# Reading the interface between a minibinder and a DUF192 protein

Our starting design is a 65-residue minibinder that lays its first strand along a bacterial DUF192 domain-containing protein, with the following loop and helix resting on the neighbouring surface.

Target sequence: MPVALLLSLLVLAGTVQADEPLRLRLDGHELHAEYAQTVARRERGLMGRSELAADSGMLFRFDEVRRHCLWMKDTPLPLSAAFFDEDGVLVDVLDLEPFNTEIRCSKRPARYALEMNQGWFAERQIGRDARLEGIPQE

Starting binder: DDDDDYEIEVFTVIGAFGGFSDLKDQIVDQMRYEFDDDDVEAEEDEEGNVIRIRHDGYLYIFEFQ

In silico complex, binder last:
């Protein structure tokens, strides 16, 4: 069912609305990402997901510009995580193996992390200084 | 044993599954391996949201979100 139908029902109930995925672009490649801005959304992440559509992912926005660390405990999807600075410019890409408990950290401080199916960035030859476009302005 | 004597590196840890105890233990184990030092220990705040690890002139602070 389309997200618009769910939003209509929630408006009639006068409470919670589901977030619509962001339309983003990186080196001319379109993708759609759930946007994790709150502690609760970031903690859930892609937890429990057994599949992710080819151009779908999750964009994390952190409260602080710092080096960020991830692990793949209880995560069955092979993922890649790209980290971006406050201007949306790529600073690091990590390949993350399913269920690997090794803590992996960005090389440099980042405002955002984008998780996609593993290989998404390499297969598209995403440039080292690529800018992620379509991030909501604050 | 003053934090002023250390180079400070601060990290935010995301994607916490299975509880903070497991995540803290993994960080300590991994740093023991990377430092080749079985005596590495973490100080945890009372709420369990931060751990601090001191080694070889560095203070590593991990904040869990």
């Amino acid at each position: 069912m389309p997200v618009a139908l769910l939003l209509s029902l929630l408006v009639l109930a006068g409470t919670v609305q589901a977030d619509e995925p962001l339309r983003l672009r990186l080196d001319g490649h379109e993708l759609h990402a759930e946007y994790a801005q709150t502690v609760a959304r970031r903690e859930r992440g892609l937890m429990g997901r057994s599949e992710l559509a080819a151009d779908s992912g999750m964009l994390f926005r952190f409260d602080e510009v710092r080096r960020h660390c991830l692990w793949m405990k209880d995560t069955p999807l092979p993922l890649s995580a790209a980290f971006f600075d406050e201007d949306g410019v790529l600073v690091d890409v990590l390949d993350l193996e399913p269920f690997n408990t090794e803590i992996r950290c960005s090389k440099r401080p980042a405002r955002y992390a984008l998780e996609m199916n593993q290989g998404w960035f390499a297969e598209r030859q995403i440039g080292r200084d690529a800018r992620l476009e379509g991030i909501p302005q604050e | 044993d003053d934090d002023d004597d250390y180079e400070i590196e601060v990290f935010t840890v995301i994607g916490a599954f299975g509880g903070f105890s497991d995540l803290k233990d993994q960080i300590v184990d991994q740093m023991r391996y990377e430092f080749d030092d079985d005596d590495v220990e973490a100080e945890e705040d009372e709420e369990g949201n931060v751990i601090r690890i001191r080694h070889d002139g560095y203070l590593y602070i991990f904040e869990f979100q």

The binder's T12 and I14 make backbone hydrogen bonds along the target's R67 to C69 stretch, while its helix covers target W71 and I103. Binder E9, D22 and E63 form salt bridges with target R67, K73 and R66, respectively. All structures and binding effects here are computed, not measured, and may be mistaken.

Every substitution is in the binder, and each mutant is made from, and compared with, the best design so far.

## 1. L23A

Binder L23, in the helix, rests against target W71. What verdict would you give L23A?

Prediction: Favourable; modelled binding goes up, and L23A is kept. A23 still touches W71, while binder Q26 and Q30 gain contact with target E102. A smaller side chain may let the helix settle closer.

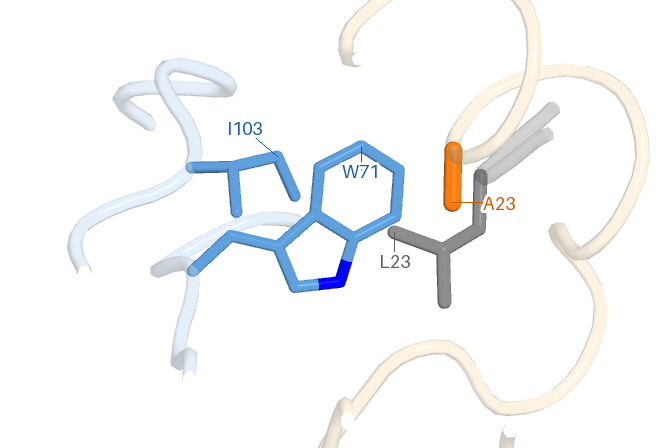
L23A beside target W71 and I103, with the old side chain gray, the new one orange and target residues blue. Dashes in these pictures mark polar contacts in a single prediction; the text goes by what most predictions agree on, which may be fewer bonds.

## 2. A23S and Q26L

In the helix, A23 touches target W71, and Q26 meets target T101, E102 and I103. How would you classify A23S with Q26L?

Prediction: Strongly affinity-reducing in the model, so both are discarded. No reliable bound arrangement emerges, leaving no contacts to tell us which substitution is responsible.

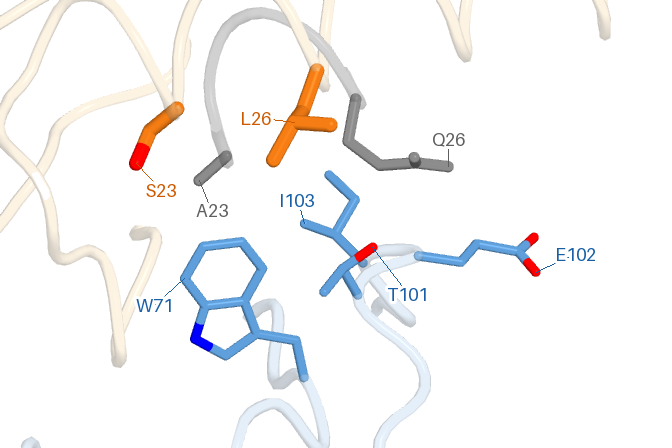
A23S and Q26L with target W71, T101, E102 and I103.

## 3. F11D and D22Y

Strand residue F11 lies against target R67 and C69, and helix residue D22 pairs with target K73. Is the effect of F11D with D22Y positive, negative or null?

Prediction: Strongly negative; the binder cannot be placed with confidence, and neither is kept. Losing an aromatic contact, a salt bridge or both could be the cause.

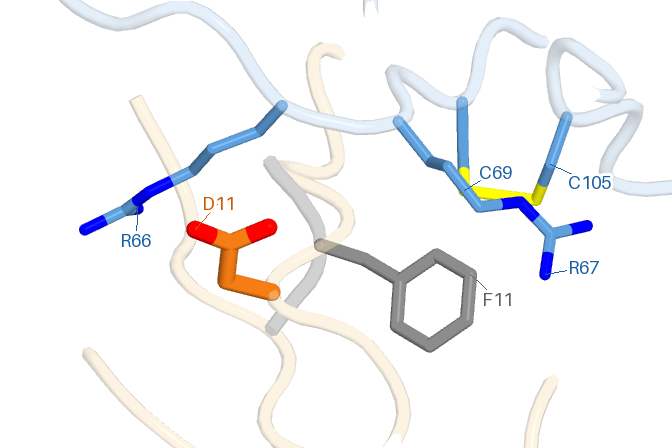
F11D laid onto the earlier design's pose, near target R66, R67, C69 and C105.

## 4. V13L and F62Q

Binder V13, in the first strand, grazes target C69, which the binder's own F62 contacts from the third strand. What is your verdict on V13L with F62Q?

Prediction: Unfavourable; expected binding falls sharply, and the pair is dropped. No convincing complex forms. Changing these hydrophobic strand residues might disturb the binder's fold as well as its interface.

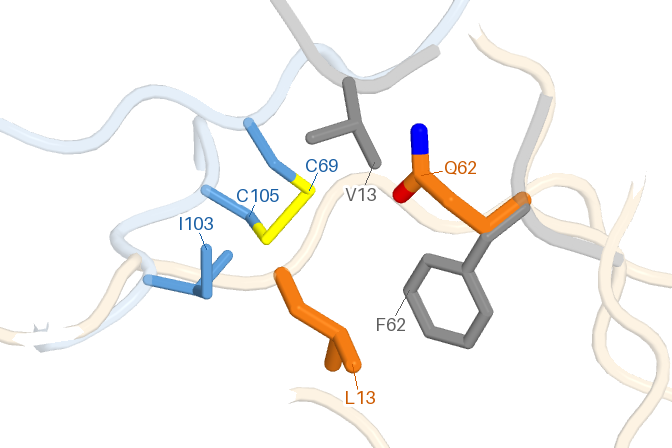
V13L and F62Q overlaid on the earlier design's pose, near target C69, I103 and C105.

## 5. E7P and G15A

Strand residue E7 has no lasting target contact, while loop residue G15 hydrogen-bonds through its backbone to target W71. How would you classify E7P with G15A?

Prediction: Affinity-reducing, as computed; neither is retained. P7 stays off the target, and A15 loses the hydrogen bond, only brushing target R42, E43 and W71. The methyl group may crowd the loop, or proline may strain the strand.

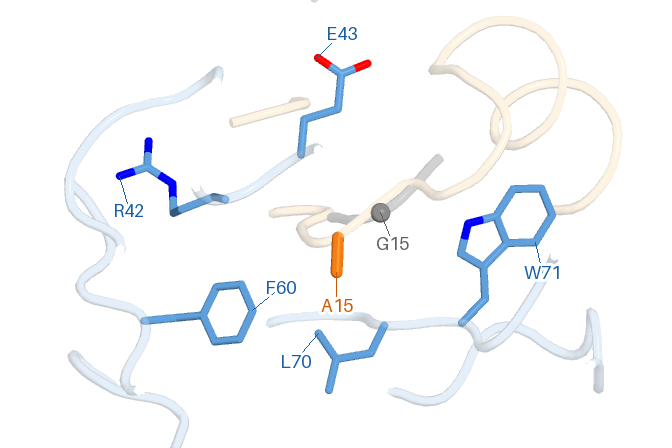
G15A among target R42, E43, L70 and W71.

## 6. I14T and D22E

Loop residue I14 touches target F62 and L70 and bonds to the C69 backbone; D22 pairs with target K73. Is I14T with D22E positive, negative or null?

Prediction: Positive; both are carried forward. T14 now meets target R42 and makes backbone hydrogen bonds with both C69 and W71. E22 keeps the salt bridge and leans on W71 and K73. Backbone hydrogen bonds also appear from binder F17 to target E43 and from binder Q26 to target T101. Either substitution could be improving the seating.

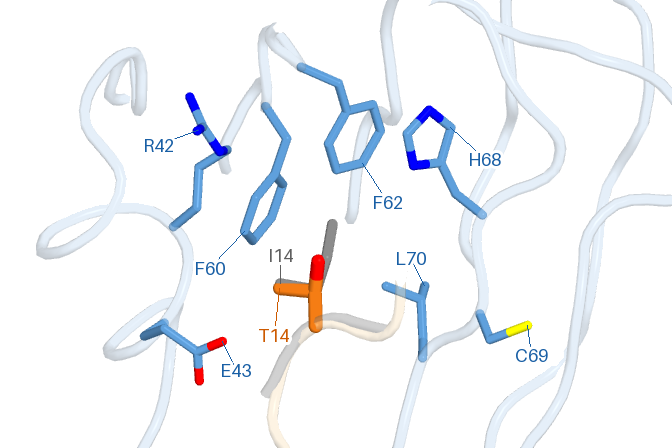
I14T with target R42, F62, C69 and L70.

## 7. F20Y and Q26R

In the helix, F20 makes no steady contact, while Q26 touches target T101 and I103 and bonds to the T101 backbone. What verdict would you give F20Y with Q26R?

Prediction: Favourable; computed binding rises, and both stay. R26 preserves those contacts and reaches target E102, whose negative charge plausibly suits arginine. The backbone bond to target W71 passes from binder T14 to G15. Y20 remains off the interface, though it could help indirectly.

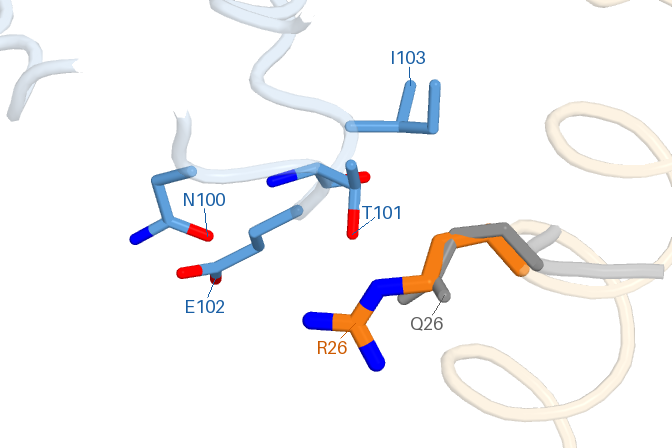
Q26R beside target T101, E102 and I103.

## 8. G15A and D25K

The G15 backbone now bonds to target E43 and W71, whereas helix residue D25 has no regular partner on the target. Where would you place G15A with D25K: enhancing, reducing or neutral?

Prediction: Reducing; modelled affinity falls, and both are set aside. A15 loses both bonds, binder F17 loses its bond to E43, and K25 makes no lasting contact. The loop probably needs glycine's small size or flexibility, although G15A is not tested alone.

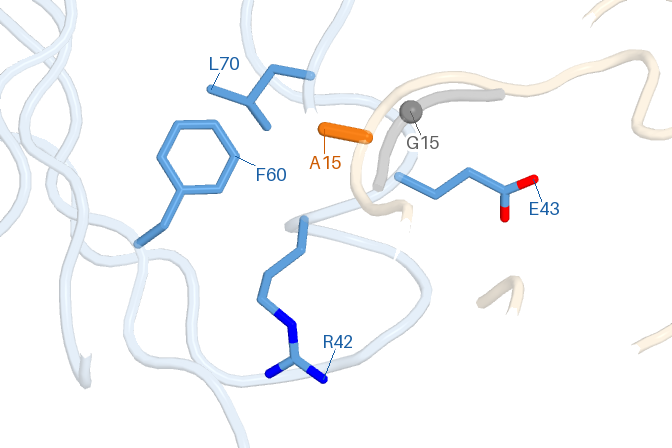
G15A near target R42, E43, F60 and L70.

## 9. G19D and E22L

Loop residue G19 only skims target W71, while E22 touches it and forms the salt bridge with target K73. Is G19D with E22L positive, negative or null?

Prediction: Positive; this becomes the best design so far. D19 takes over the salt bridge, both new side chains contact W71 and K73, and binder T14 gains target L70, although binder R26 loses E102 and I103. The pair seems to divide the work, with aspartate supplying charge and leucine covering the tryptophan ring.

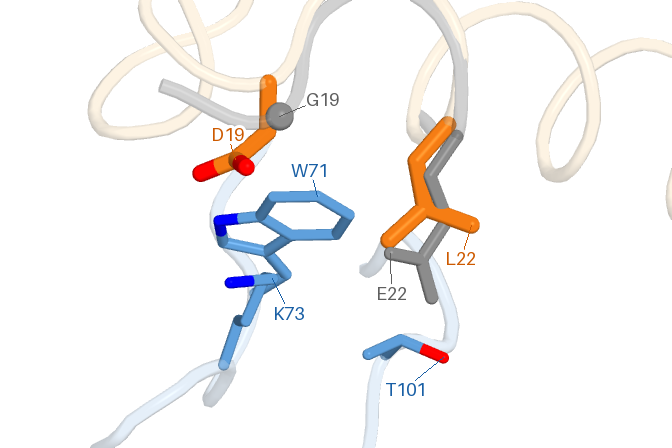
G19D and E22L with target W71, K73 and T101.

## 10. A16K and L22E

Loop residue A16 touches target W71 and bonds through its backbone to E43; L22 covers target W71 and K73. What is your verdict on A16K with L22E?

Prediction: Unfavourable; expected binding drops steeply, and neither is kept. K16 trades its contacts for target M47, and binder G15 loses both hydrogen bonds. E22 regains the K73 salt bridge, apparently too little to offset a displaced loop.

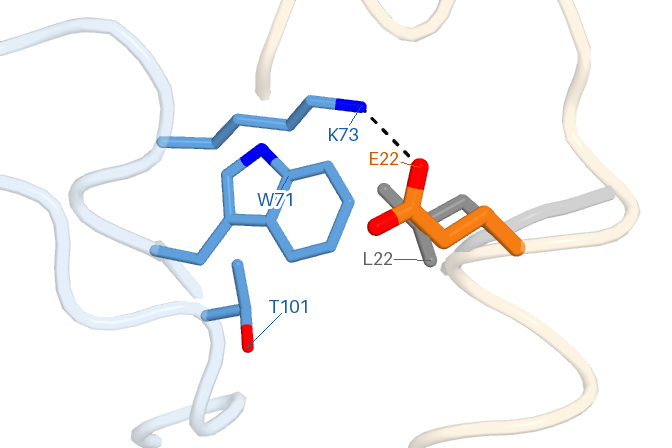
L22E beside target W71, K73 and T101.

## 11. V10T and R26K

Strand residue V10 lies against target R66, and R26 touches target T101 and bonds to its backbone. How would you classify V10T with R26K?

Prediction: Neutral; computed affinity is about the same, and the best design so far stands. T10 still meets R66, and K26 touches and hydrogen-bonds to T101. Similar shape at one position and the same charge at the other probably preserve the fit.

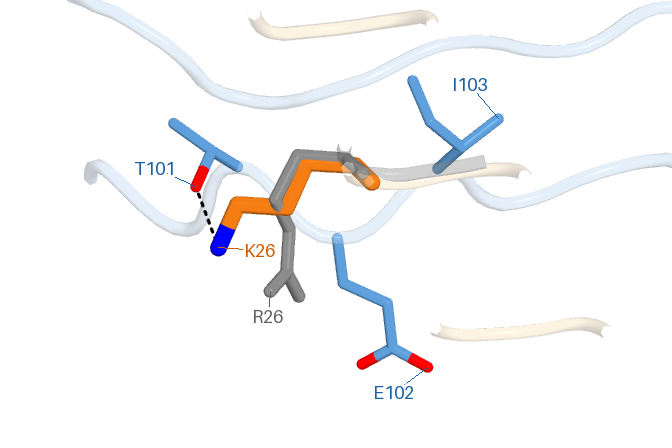
R26K with target T101, E102 and I103.

## 12. A16K

Binder A16 still contacts target W71 and E43. Is A16K on its own positive, negative or null?

Prediction: Negative; alanine stays. K16 again shifts to target M47, binder T14 loses target F62 and L70, and binder G15 loses its E43 bond. The long side chain appears to unseat the loop. The setback is smaller than in mutant 10, suggesting that L22E carries its own cost there.

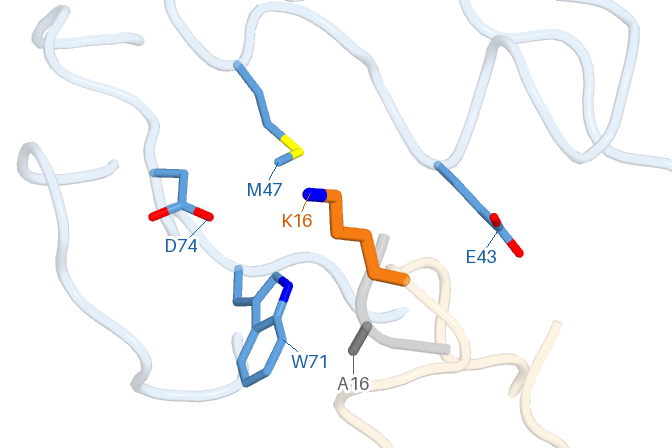
A16K among target E43, M47, W71 and D74.

## 13. G15A and A16K

Binder G15 and A16 both engage target E43 and W71. What verdict would you give G15A and A16K together?

Prediction: Unfavourable; modelled binding goes down, and the pair is discarded. A15 touches W71 but makes neither of glycine's hydrogen bonds, and K16 meets target M47. Binder G18 also loses its bond to E43, and T14 its hydrophobic contacts, again suggesting a loop with little spare room.

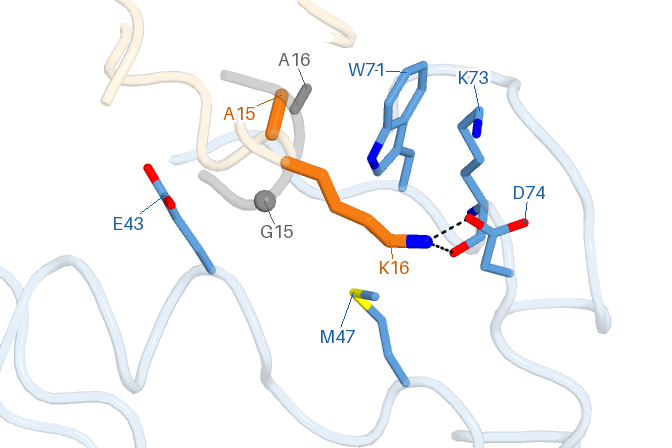
G15A and A16K near target E43, M47 and W71.

## 14. A23V and Q30Y

A23 sits against target W71. Further along the helix, Q30 touches target E102 and I103 and bonds to the I103 backbone. How would you classify A23V with Q30Y?

Prediction: Affinity-reducing in the model; neither is adopted. V23 still touches W71. Y30 bonds to target R67 and contacts I103 and C105, but the I103 backbone bond disappears, as do the bonds from binder G15 and A16 to target E43. Extra bulk at either position may shift the binder.

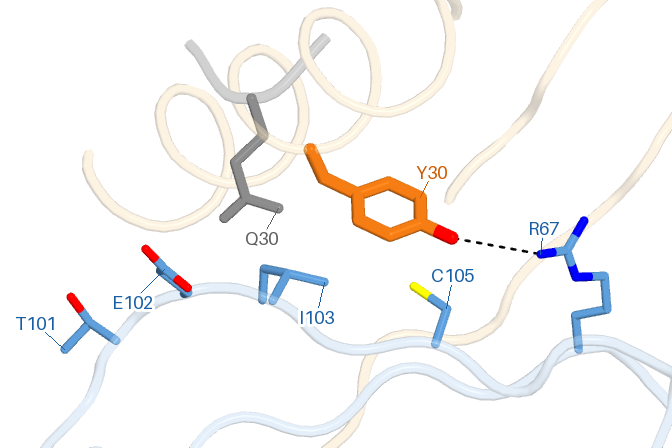
Q30Y with target R67, E102, I103 and C105.

## 15. L22F and Q30E

L22 rests on target W71 and K73, and Q30 bonds to target I103 beside E102. Is L22F with Q30E positive, negative or null?

Prediction: Strongly negative; both are dropped. F22 keeps W71 but exchanges K73 for target T101. E30 loses the hydrogen bond and brings a negative charge close to E102. Repulsion is a likely contributor, though the larger ring may share the blame.

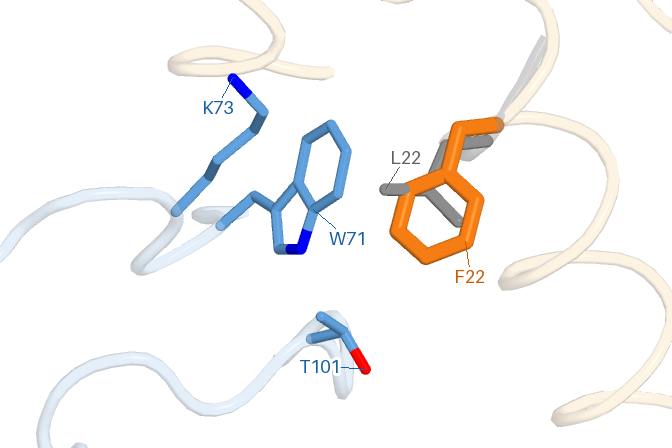
L22F beside target W71, K73 and T101.

## 16. T14A and Q30V

T14 touches target R42, F62 and L70, while Q30 engages target E102 and I103. What is your verdict on T14A with Q30V?

Prediction: Unfavourable; expected binding falls a long way, and neither is kept. A14 retains only the backbone bond to target C69, V30 scarcely reaches I103, and several loop bonds to target E43 vanish. Both side chains may be too short, and valine lacks glutamine's hydrogen-bonding amide.

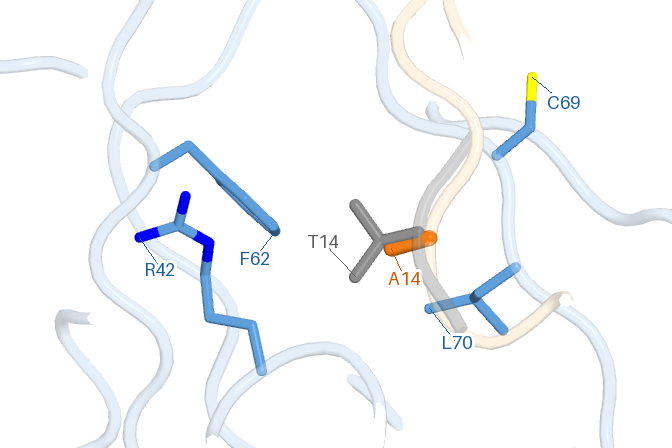
T14A among target R42, F62, C69 and L70.

## What this target wants from a binder

The best design overall is mutant 9, predicted to bind far better than the start. It carries I14T, G19D, F20Y, D22L, L23A and Q26R.

Final binder: DDDDDYEIEVFTVTGAFGDYSLAKDRIVDQMRYEFDDDDVEAEEDEEGNVIRIRHDGYLYIFEFQ

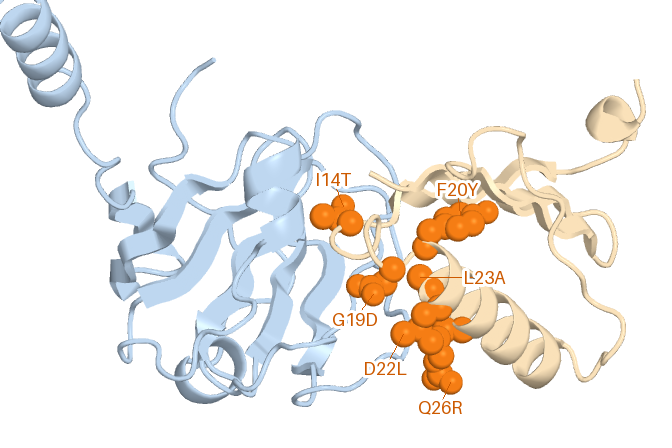
The final complex, with the target pale blue, the binder pale orange and side chains that differ from the start as orange spheres.

In this confidently modelled interface, the binder's first strand pairs with target R67 and C69, supported by binder F11 and F62 and by acidic side chains facing target R66 and R67. In the binder's loop, the predictions favour threonine at 14, glycine at 15 and alanine at 16, with the backbone of residues 15 to 18 bonding to target E43.

Around target W71 and K73, they favour aspartate at binder position 19 together with leucine at 22, and a small alanine at 23. Along target T101 to I103, they favour a long, positive hydrogen-bond donor at 26 and a neutral glutamine at 30.

They argue against enlarging binder residues 15 and 16, placing an acid beside target E102, and replacing the strand aromatics with polar residues. Only L23A and A16K are tested alone, so the other preferences are inferences from paired substitutions.